A tyrosine near the end of a helix is the landmark of this site on an HTH LysR-type domain-containing protein from Pedobacter quisquiliarum. The binder is a 123-residue nanobody.

Target: MPPIKSITLNIHQLEHIIALDRFKNLSKAAEYCYVAEATLNTTIKKLEVQLGIVLFTRVQKHVYTTDAGAEIIVEAKKIVEQSEVLVATAKKIKSNLTAQAKVLADQTLV

Starting nanobody: QVQLVESGGGLVQAGGSLRLSCAASGFTDDIDGMGWYRQAPGKEREFVAAIRLLSGSTYYADSVKGRFTISRDNAKNTVYLQMNSLKPEDTAVYYCAVRAFPSGSETDFELYWGQGTQVTVSS

The two are predicted to dock like this:
Amino acid sequence: MPPIKSITLNIHQLEHIIALDRFKNLSKAAEYCYVAEATLNTTIKKLEVQLGIVLFTRVQKHVYTTDAGAEIIVEAKKIVEQSEVLVATAKKIKSNLTAQAKVLADQTLV
Amino acid sequence: QVQLVESGGGLVQAGGSLRLSCAASGFTDDIDGMGWYRQAPGKEREFVAAIRLLSGSTYYADSVKGRFTISRDNAKNTVYLQMNSLKPEDTAVYYCAVRAFPSGSETDFELYWGQGTQVTVSS
Repeated sequence: MPPIKSITLNIHQLEHIIALDRFKNLSKAAEYCYVAEATLNTTIKKLEVQLGIVLFTRVQKHVYTTDAGAEIIVEAKKIVEQSEVLVATAKKIKSNLTAQAKVLADQTLV
Repeated sequence: QVQLVESGGGLVQAGGSLRLSCAASGFTDDIDGMGWYRQAPGKEREFVAAIRLLSGSTYYADSVKGRFTISRDNAKNTVYLQMNSLKPEDTAVYYCAVRAFPSGSETDFELYWGQGTQVTVSS
């Protein structure tokens, strides 16, 4: 039996499904995510294949989030939020290191 | 009055650098993001880079990733686009864009555009 293939998640893929759920409109969600509508649709379709779950359906021109999609999006929002916390933490650490380097440099000047 | 003031454009040789700036004022709506689009002669306006003001998240078109850096002034509604390793195909009018949500809306946003600043990269 082959090993279970790991699912590779991209933060932008998660942002795309969150945006589509928020705006319920492909064009508006794509504009919000700074991508072409075709790109947004392709990204979401690829994620659905990777997860094996249909996240959205369309009835005529309206986009609807499936019940399974809503559950996935709750988790997607947590991941995106934590990624932003990680970046903010890194920026704070870098700022502290820069300040420490400046203090050390000032102490070595004669 | 809503104003977007762009500056920093000009003529530069290939391989050179430019820094664009855009200051936004007069907005009563919540500004969600600021960024840059560009339009070359005979082409459609295309996305270049953006920053979300609350989170600080940045977004880049593939064609500029690694060469351009967007940043903001923490004290102002001002964003900068540092453009390095410029190529002749970067020649375009660069437009500052502001994304804002009208008061009370979570799903309806508007884009506001600057007048544009010319960037010309000679070979």

Numbering is sequential along each chain, not by an antibody scheme. The landmark is target Tyr32, contacted at the start by binder Arg52, Arg99, Phe101 and Phe109. Nearby, the target's loop residue Tyr34 meets binder Phe47, Ala50, Tyr59 and Arg99.

Nothing here is measured: the structures are modelled, and each outcome is a computed judgement of the interface. Every trial is made on, and compared with, the best design so far, called the template.

## Trial 1: position 57

Ser57→Arg raises predicted affinity. The CDR2 serine has no steady contact, whereas arginine packs on target Ile11, forms a salt bridge with Glu15 and hydrogen bonds to Ser83. A long, positive side chain seems well suited to reaching this acidic patch. Binder Asp32 also gains packing and a hydrogen bond with target Tyr32. Arg57 joins the template.

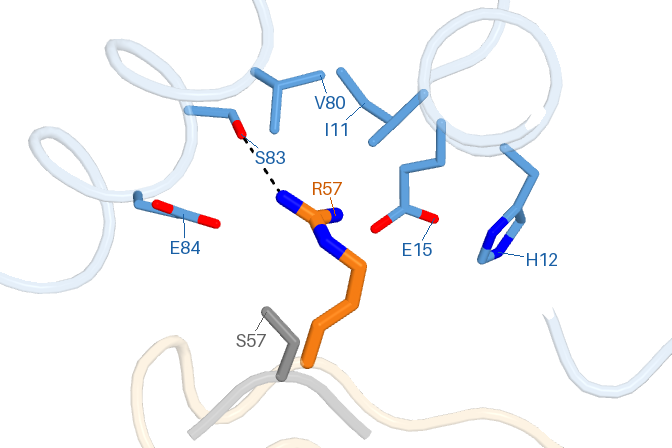
Ser57→Arg near target Ile11, Glu15, Ser83 and Glu84, with the old side chain gray, the new one orange and target residues blue. Here and below, any dashes link polar atoms that lie close in one sampled model; a bond that most other predictions lack is treated as absent in the text.

## Trial 2: position 109

Phe109→Tyr leaves predicted affinity about level. Either ring, in CDR3, packs against target Phe23, Lys28, Glu31 and Tyr32. The hydroxyl adds hydrogen bonds to Glu31 and the Tyr32 backbone, but these may only repay the cost of shedding water. Phe109 stays.

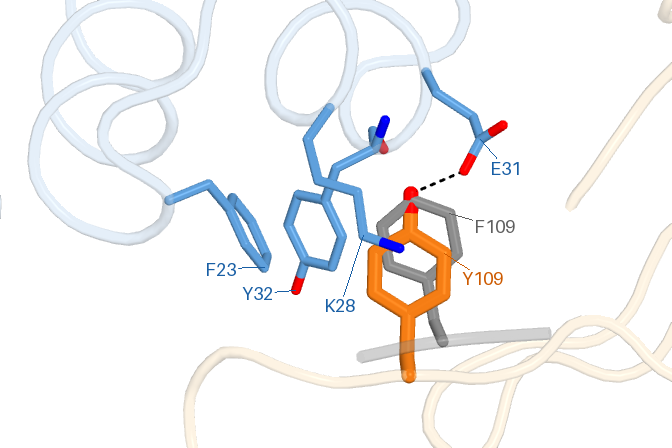
Phe109→Tyr among target Phe23, Lys28, Glu31 and Tyr32.

## Trial 3: position 33

With Gly33→Ser, the nanobody is expected to be a stronger binder. The CDR1 glycine only grazes target Tyr34, while serine hydrogen bonds to it, probably supplying a polar partner without much bulk. Binder Arg99 also picks up a hydrogen bond to the target's Glu31 backbone. Ser33 is carried forward.

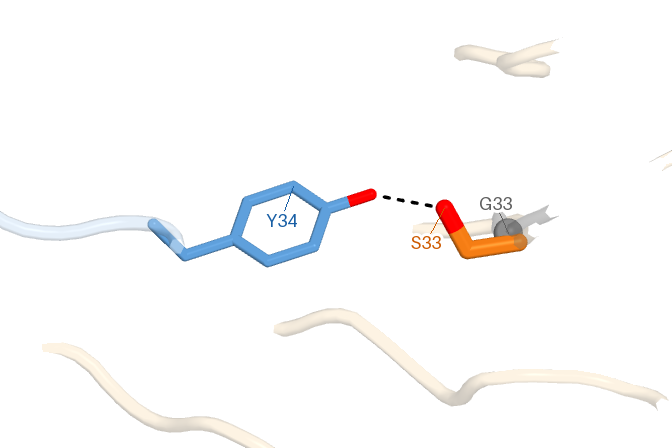
Gly33→Ser beside target Tyr34.

## Trial 4: position 106

Glu106→Asp makes no real difference to predicted affinity. Both residues hydrogen bond to target Arg22 through their own CDR3 backbone, so shortening the side chain leaves that contact intact. The template keeps Glu106.

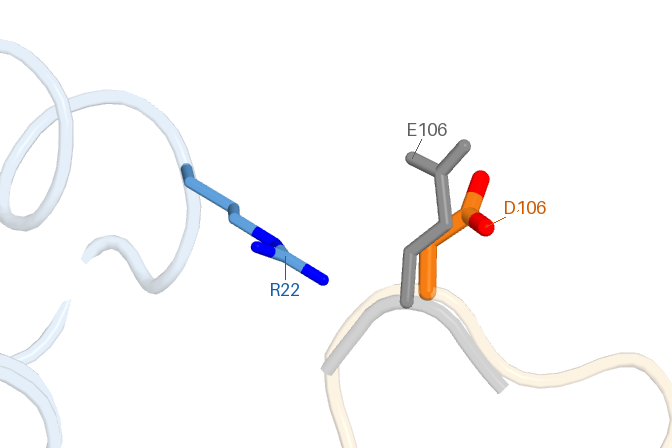
Glu106→Asp beside target Arg22.

## Trial 5: position 107

Predicted affinity falls with Thr107→Trp. In CDR3, the threonine packs on target Phe23 and its backbone hydrogen bonds to Lys28. Tryptophan merely brushes those residues and Arg22, suggesting that the large ring cannot settle where threonine fits. Thr107 remains.

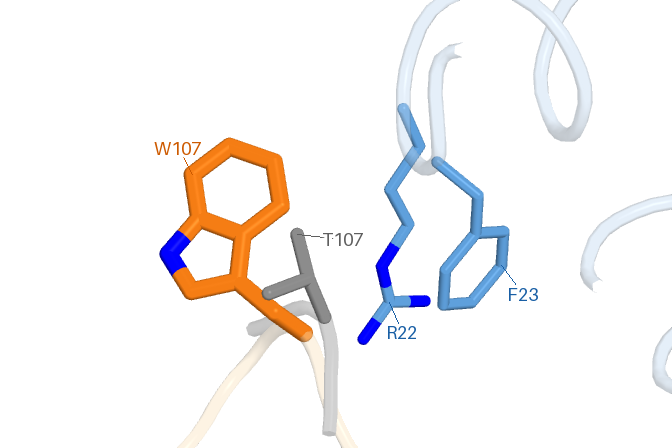
Thr107→Trp near target Arg22 and Phe23.

## Trial 6: position 109

Phe109→Asp is expected to bind about as well as the template. Yet aspartate gives up all the ring's packing on target Phe23, Lys28, Glu31 and Tyr32. Binder Arg99 also loses its hydrogen bond to the Tyr32 backbone and its packing on Tyr34. The contacts don't explain this tolerance, a reminder that a well-packed residue need not be essential. Phe109 is retained.

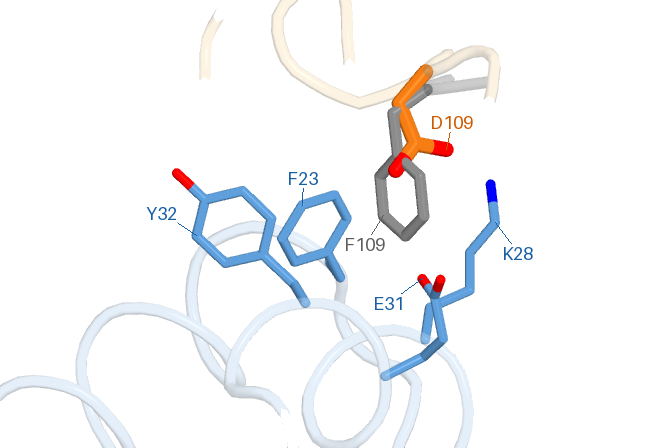
Phe109→Asp with target Phe23, Lys28, Glu31 and Tyr32.

## Trial 7: position 57

The reversion Arg57→Ser is expected to give a weaker binder. Serine scarcely reaches target Glu15, so the packing and salt bridge there disappear, along with the hydrogen bond to Ser83. This agrees with trial 1, now with binder Ser33 present, and Arg57 stays.

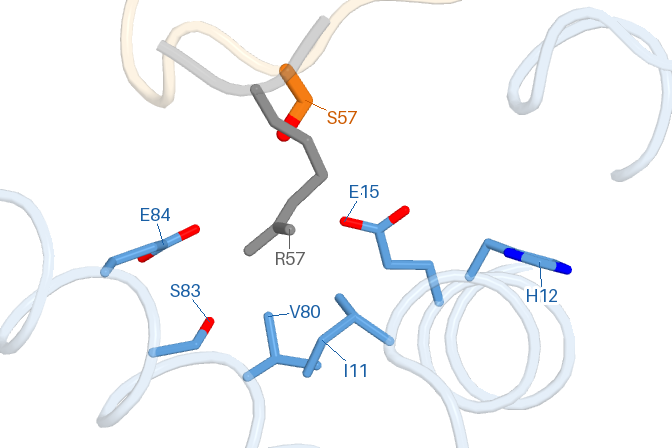
Arg57→Ser near target Glu15, Ser83 and Glu84.

## Trial 8: positions 33 and 52

Ser33→Trp + Arg52→Trp sends predicted affinity sharply down. In the template, Ser33 hydrogen bonds to target Tyr34, while Arg52 in CDR2 packs on Tyr32 and hydrogen bonds to its side chain and backbone. The variant cannot be placed reliably on the target. Crowding is plausible, though neither tryptophan can be singled out, and both are dropped.

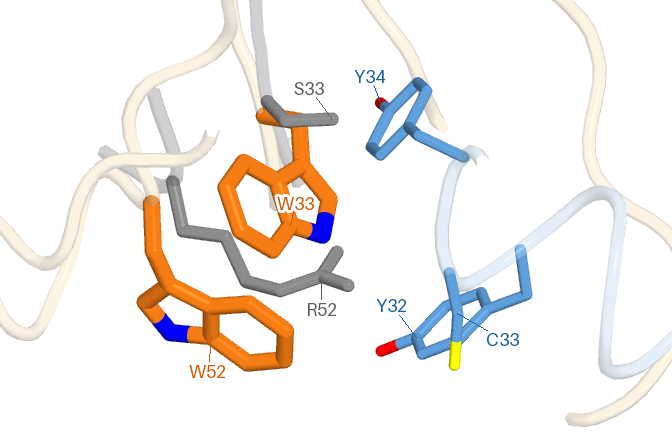
Ser33→Trp + Arg52→Trp by target Tyr32, Cys33 and Tyr34.

## Trial 9: position 32

Asp32→Leu is expected to make a much weaker binder. Leucine still packs on target Tyr32, but cannot make this CDR1 aspartate's hydrogen bond to it. Binder Arg99 and Phe101 lose their hold on that tyrosine too, so the aspartate may help organize the surrounding loops. Asp32 is kept.

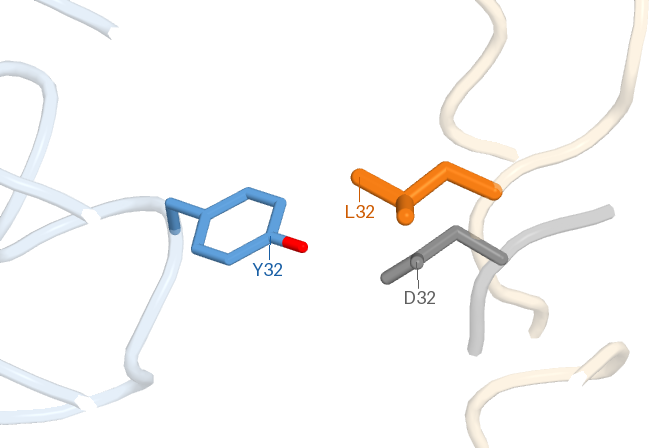
Binder Asp32→Leu against target Tyr32.

## Trial 10: positions 99 and 106

Predicted affinity rises with Arg99→Ile + Glu106→Asp, both in CDR3. Isoleucine keeps the packing on target Tyr32 and Tyr34 but gives up arginine's hydrogen bonds to Tyr34 and the Glu31 and Tyr32 backbone. Asp106 adds a salt bridge to its backbone bond with target Arg22.

Elsewhere, the backbone of binder Phe109 bonds to target Lys28 and binder Leu111 packs on Glu31, while Arg57 stops packing on Glu15 and Thr107 on Phe23. Asp106 alone was neutral in trial 4, which points toward a benefit from hydrophobic packing at 99. However, its salt bridge appears only with the pair, so they may cooperate. Both enter the template.

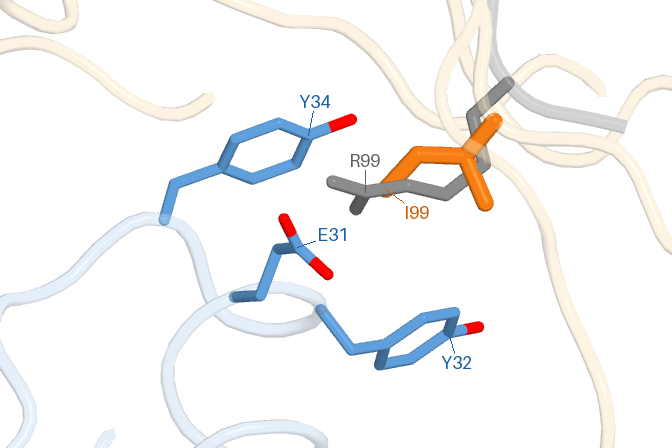
Arg99→Ile with target Glu31, Tyr32 and Tyr34.

## Trial 11: positions 99 and 108

Ile99→Met + Asp108→Glu leaves predicted affinity essentially unchanged. Methionine packs on the same target tyrosines as isoleucine. In CDR3, Asp108 has no steady contact in this template, and glutamate only skims target Lys28. Binder Ser33 gains packing on Tyr34, and Arg57 replaces Tyr59 in packing on Glu15. These look like equivalent arrangements, and the template stands.

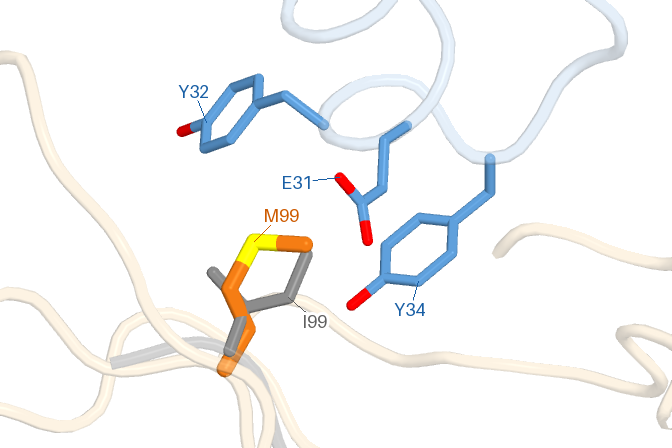
Ile99→Met with target Glu31, Tyr32 and Tyr34.

## Trial 12: positions 50 and 109

For Ala50→Arg + Phe109→Tyr, predicted affinity falls steeply. Arg50 in CDR2 packs on target Tyr34 as alanine did, and Tyr109 keeps the ring's packing while adding hydrogen bonds to Glu31 and the Tyr32 backbone. But binder Ser33 loses its bond to Tyr34, and Arg57 loses a salt bridge the template makes with target Glu84. Since Tyr109 was neutral on an earlier template, crowding by Arg50 is the likelier cause. Neither is adopted.

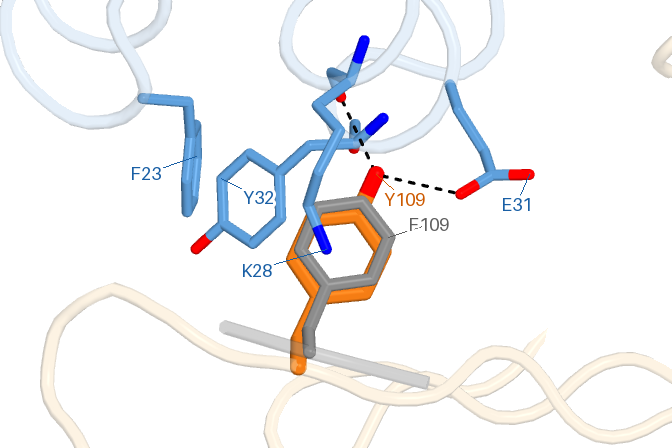
Phe109→Tyr among target Phe23, Lys28, Glu31 and Tyr32.

## Trial 13: positions 101 and 108

Phe101→Gln + Asp108→Gln is expected to be a weaker binder. In CDR3, Phe101 packs on target Arg22, Phe23 and Tyr32, whereas glutamine offers only a hydrogen bond to Arg22. Gln108 lightly touches Phe23, where aspartate had no steady partner. Lost aromatic packing is a reasonable explanation, but a negative charge goes too and the effects aren't separated. The template is unchanged.

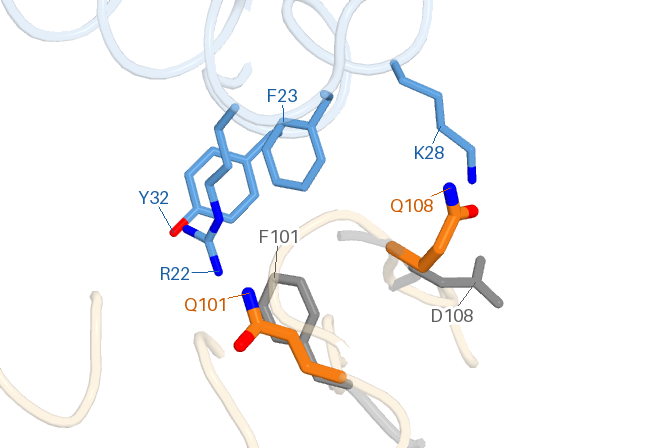
Phe101→Gln + Asp108→Gln near target Arg22, Phe23, Lys28 and Tyr32.

## Trial 14: positions 59 and 99

A large fall in predicted affinity follows Tyr59→Arg + Ile99→Val. Tyr59 in CDR2 packs on target His12, Glu15 and Tyr34 and hydrogen bonds to Glu15. Arginine keeps the His12 packing but bonds instead to target His16 and the Cys33 backbone. The shorter valine reaches Tyr32 but no longer Tyr34. Both substitutions thus withdraw packing from Tyr34, which may account for the fall, and neither is kept.

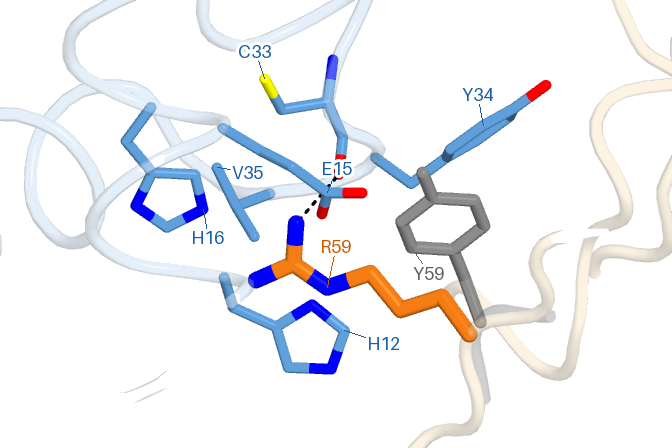
Tyr59→Arg near target His12, Glu15, His16, Cys33 and Tyr34.

## Trial 15: positions 99 and 109

Ile99→Pro + Phe109→Asp is expected to yield a far weaker binder. The original residues together cover target Phe23, Lys28, Glu31, Tyr32 and Tyr34, and the variant has no dependable modelled arrangement. Proline could distort the base of CDR3. Asp109 was tolerated alongside Arg99, but may cost more without it. The template carries on.

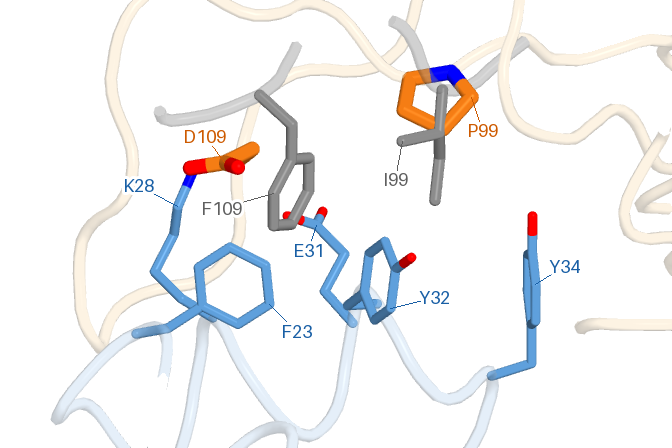
Ile99→Pro + Phe109→Asp laid onto the template's pose, with target Phe23, Lys28, Glu31, Tyr32 and Tyr34.

## Trial 16: positions 52 and 109

Predicted affinity falls heavily with Arg52→Tyr + Phe109→Trp. Tyr52 preserves arginine's packing on target Tyr32 and the bond to its backbone, and also packs on Tyr34. Trp109 covers the same residues as phenylalanine but loses the backbone bond to target Lys28. Binder Ser33 gains packing on Tyr34 as Tyr59 loses it. Such modest shifts don't readily explain the size of the fall. Both substitutions are set aside.

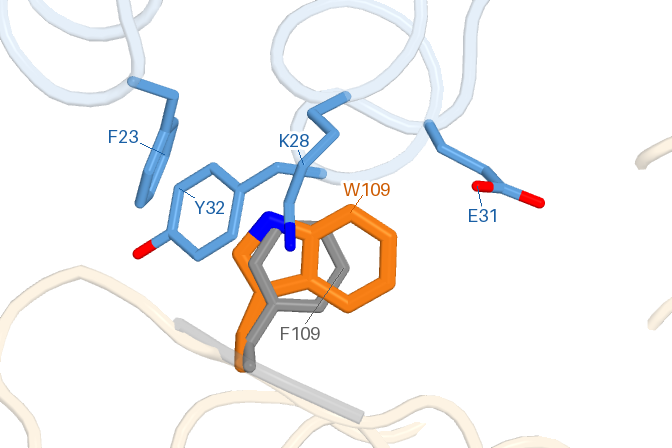
Phe109→Trp among target Phe23, Lys28, Glu31 and Tyr32.

## Trial 17: position 52

Arg52→Gln on its own is expected to give a much weaker binder. Glutamine hardly reaches target Tyr32, losing both the packing and the bond to its backbone. Binder Arg57 gains packing on Ile11 but loses the Glu84 salt bridge. Arginine's combination of reach, slender shape and charge may be what matters, since the variants with aromatic replacements also fare poorly. Arg52 stays.

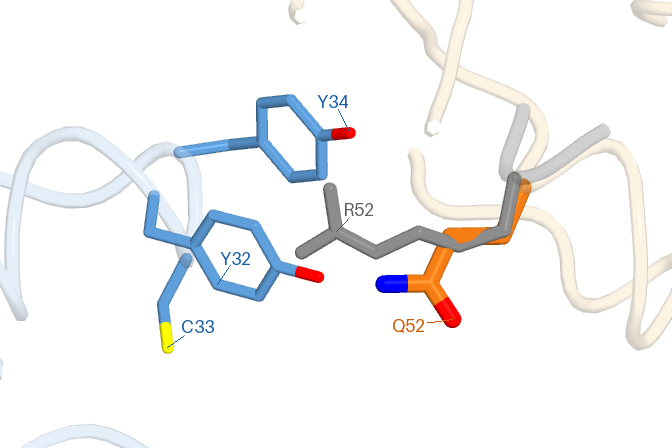
Arg52→Gln by target Tyr32, Cys33 and Tyr34.

## Trial 18: positions 33 and 109

With Ser33→Phe + Phe109→Ile, predicted affinity falls a long way. The substitutions remove the hydroxyl that bonds to target Tyr34 and the ring lying against Phe23, Lys28, Glu31 and Tyr32, and no trustworthy pose emerges. As in trial 8, a large ring at 33 may not fit, but it is never tested alone. Neither substitution is retained.

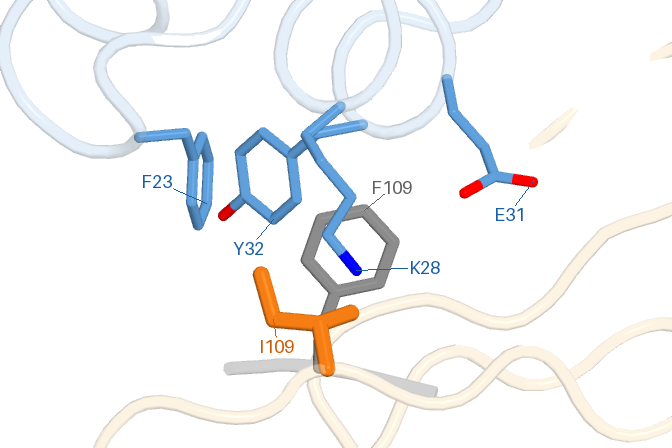
Phe109→Ile laid onto the template's pose, with target Phe23, Lys28, Glu31 and Tyr32.

## What the target wants

The best design overall comes from trial 10 and carries Gly33→Ser + Ser57→Arg + Arg99→Ile + Glu106→Asp. It is expected to be a far stronger binder than the starting nanobody, and its interface is modelled with confidence.

Final nanobody: QVQLVESGGGLVQAGGSLRLSCAASGFTDDIDSMGWYRQAPGKEREFVAAIRLLSGRTYYADSVKGRFTISRDNAKNTVYLQMNSLKPEDTAVYYCAVIAFPSGSDTDFELYWGQGTQVTVSS

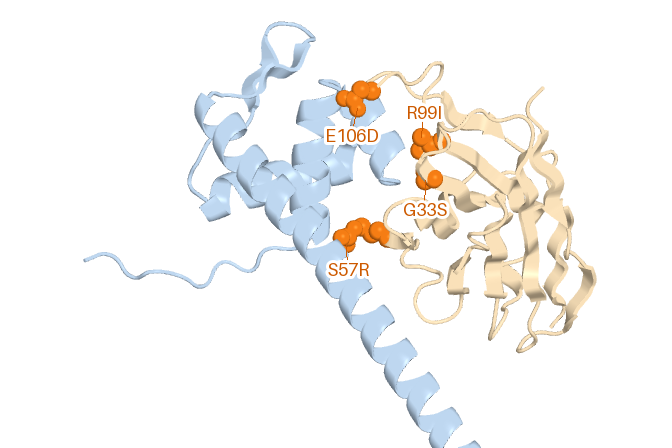
The final complex, with the target pale blue, the binder pale orange and side chains that differ from the start as orange spheres.

The predictions favor surrounding target Tyr32 and Tyr34 with close packing and well-placed polar partners. Single substitutions give the clearest support: binder Asp32 and Arg52 against Tyr32, a small hydrogen-bonding Ser33 against Tyr34, and the long, positive Arg57 reaching Glu15, Ser83 and Glu84.

Paired substitutions suggest, less firmly, a hydrophobic side chain at binder position 99 long enough to touch both tyrosines (isoleucine or methionine), aromatic rings at 59 and 101, a small residue at 50, and Asp106 facing target Arg22. Phe109 packs broadly, but tolerates tyrosine or aspartate on earlier templates.

The predictions argue against leucine at binder position 32, glutamine at 52, serine at 57 and tryptophan at 107. Large rings at 33 or 52, arginine at 50 or 59, and proline or valine at 99 are suspect, though seen only in combinations. Extra hydrogen bonds alone don't guarantee a predicted gain, and the favored designs keep both target tyrosines closely held.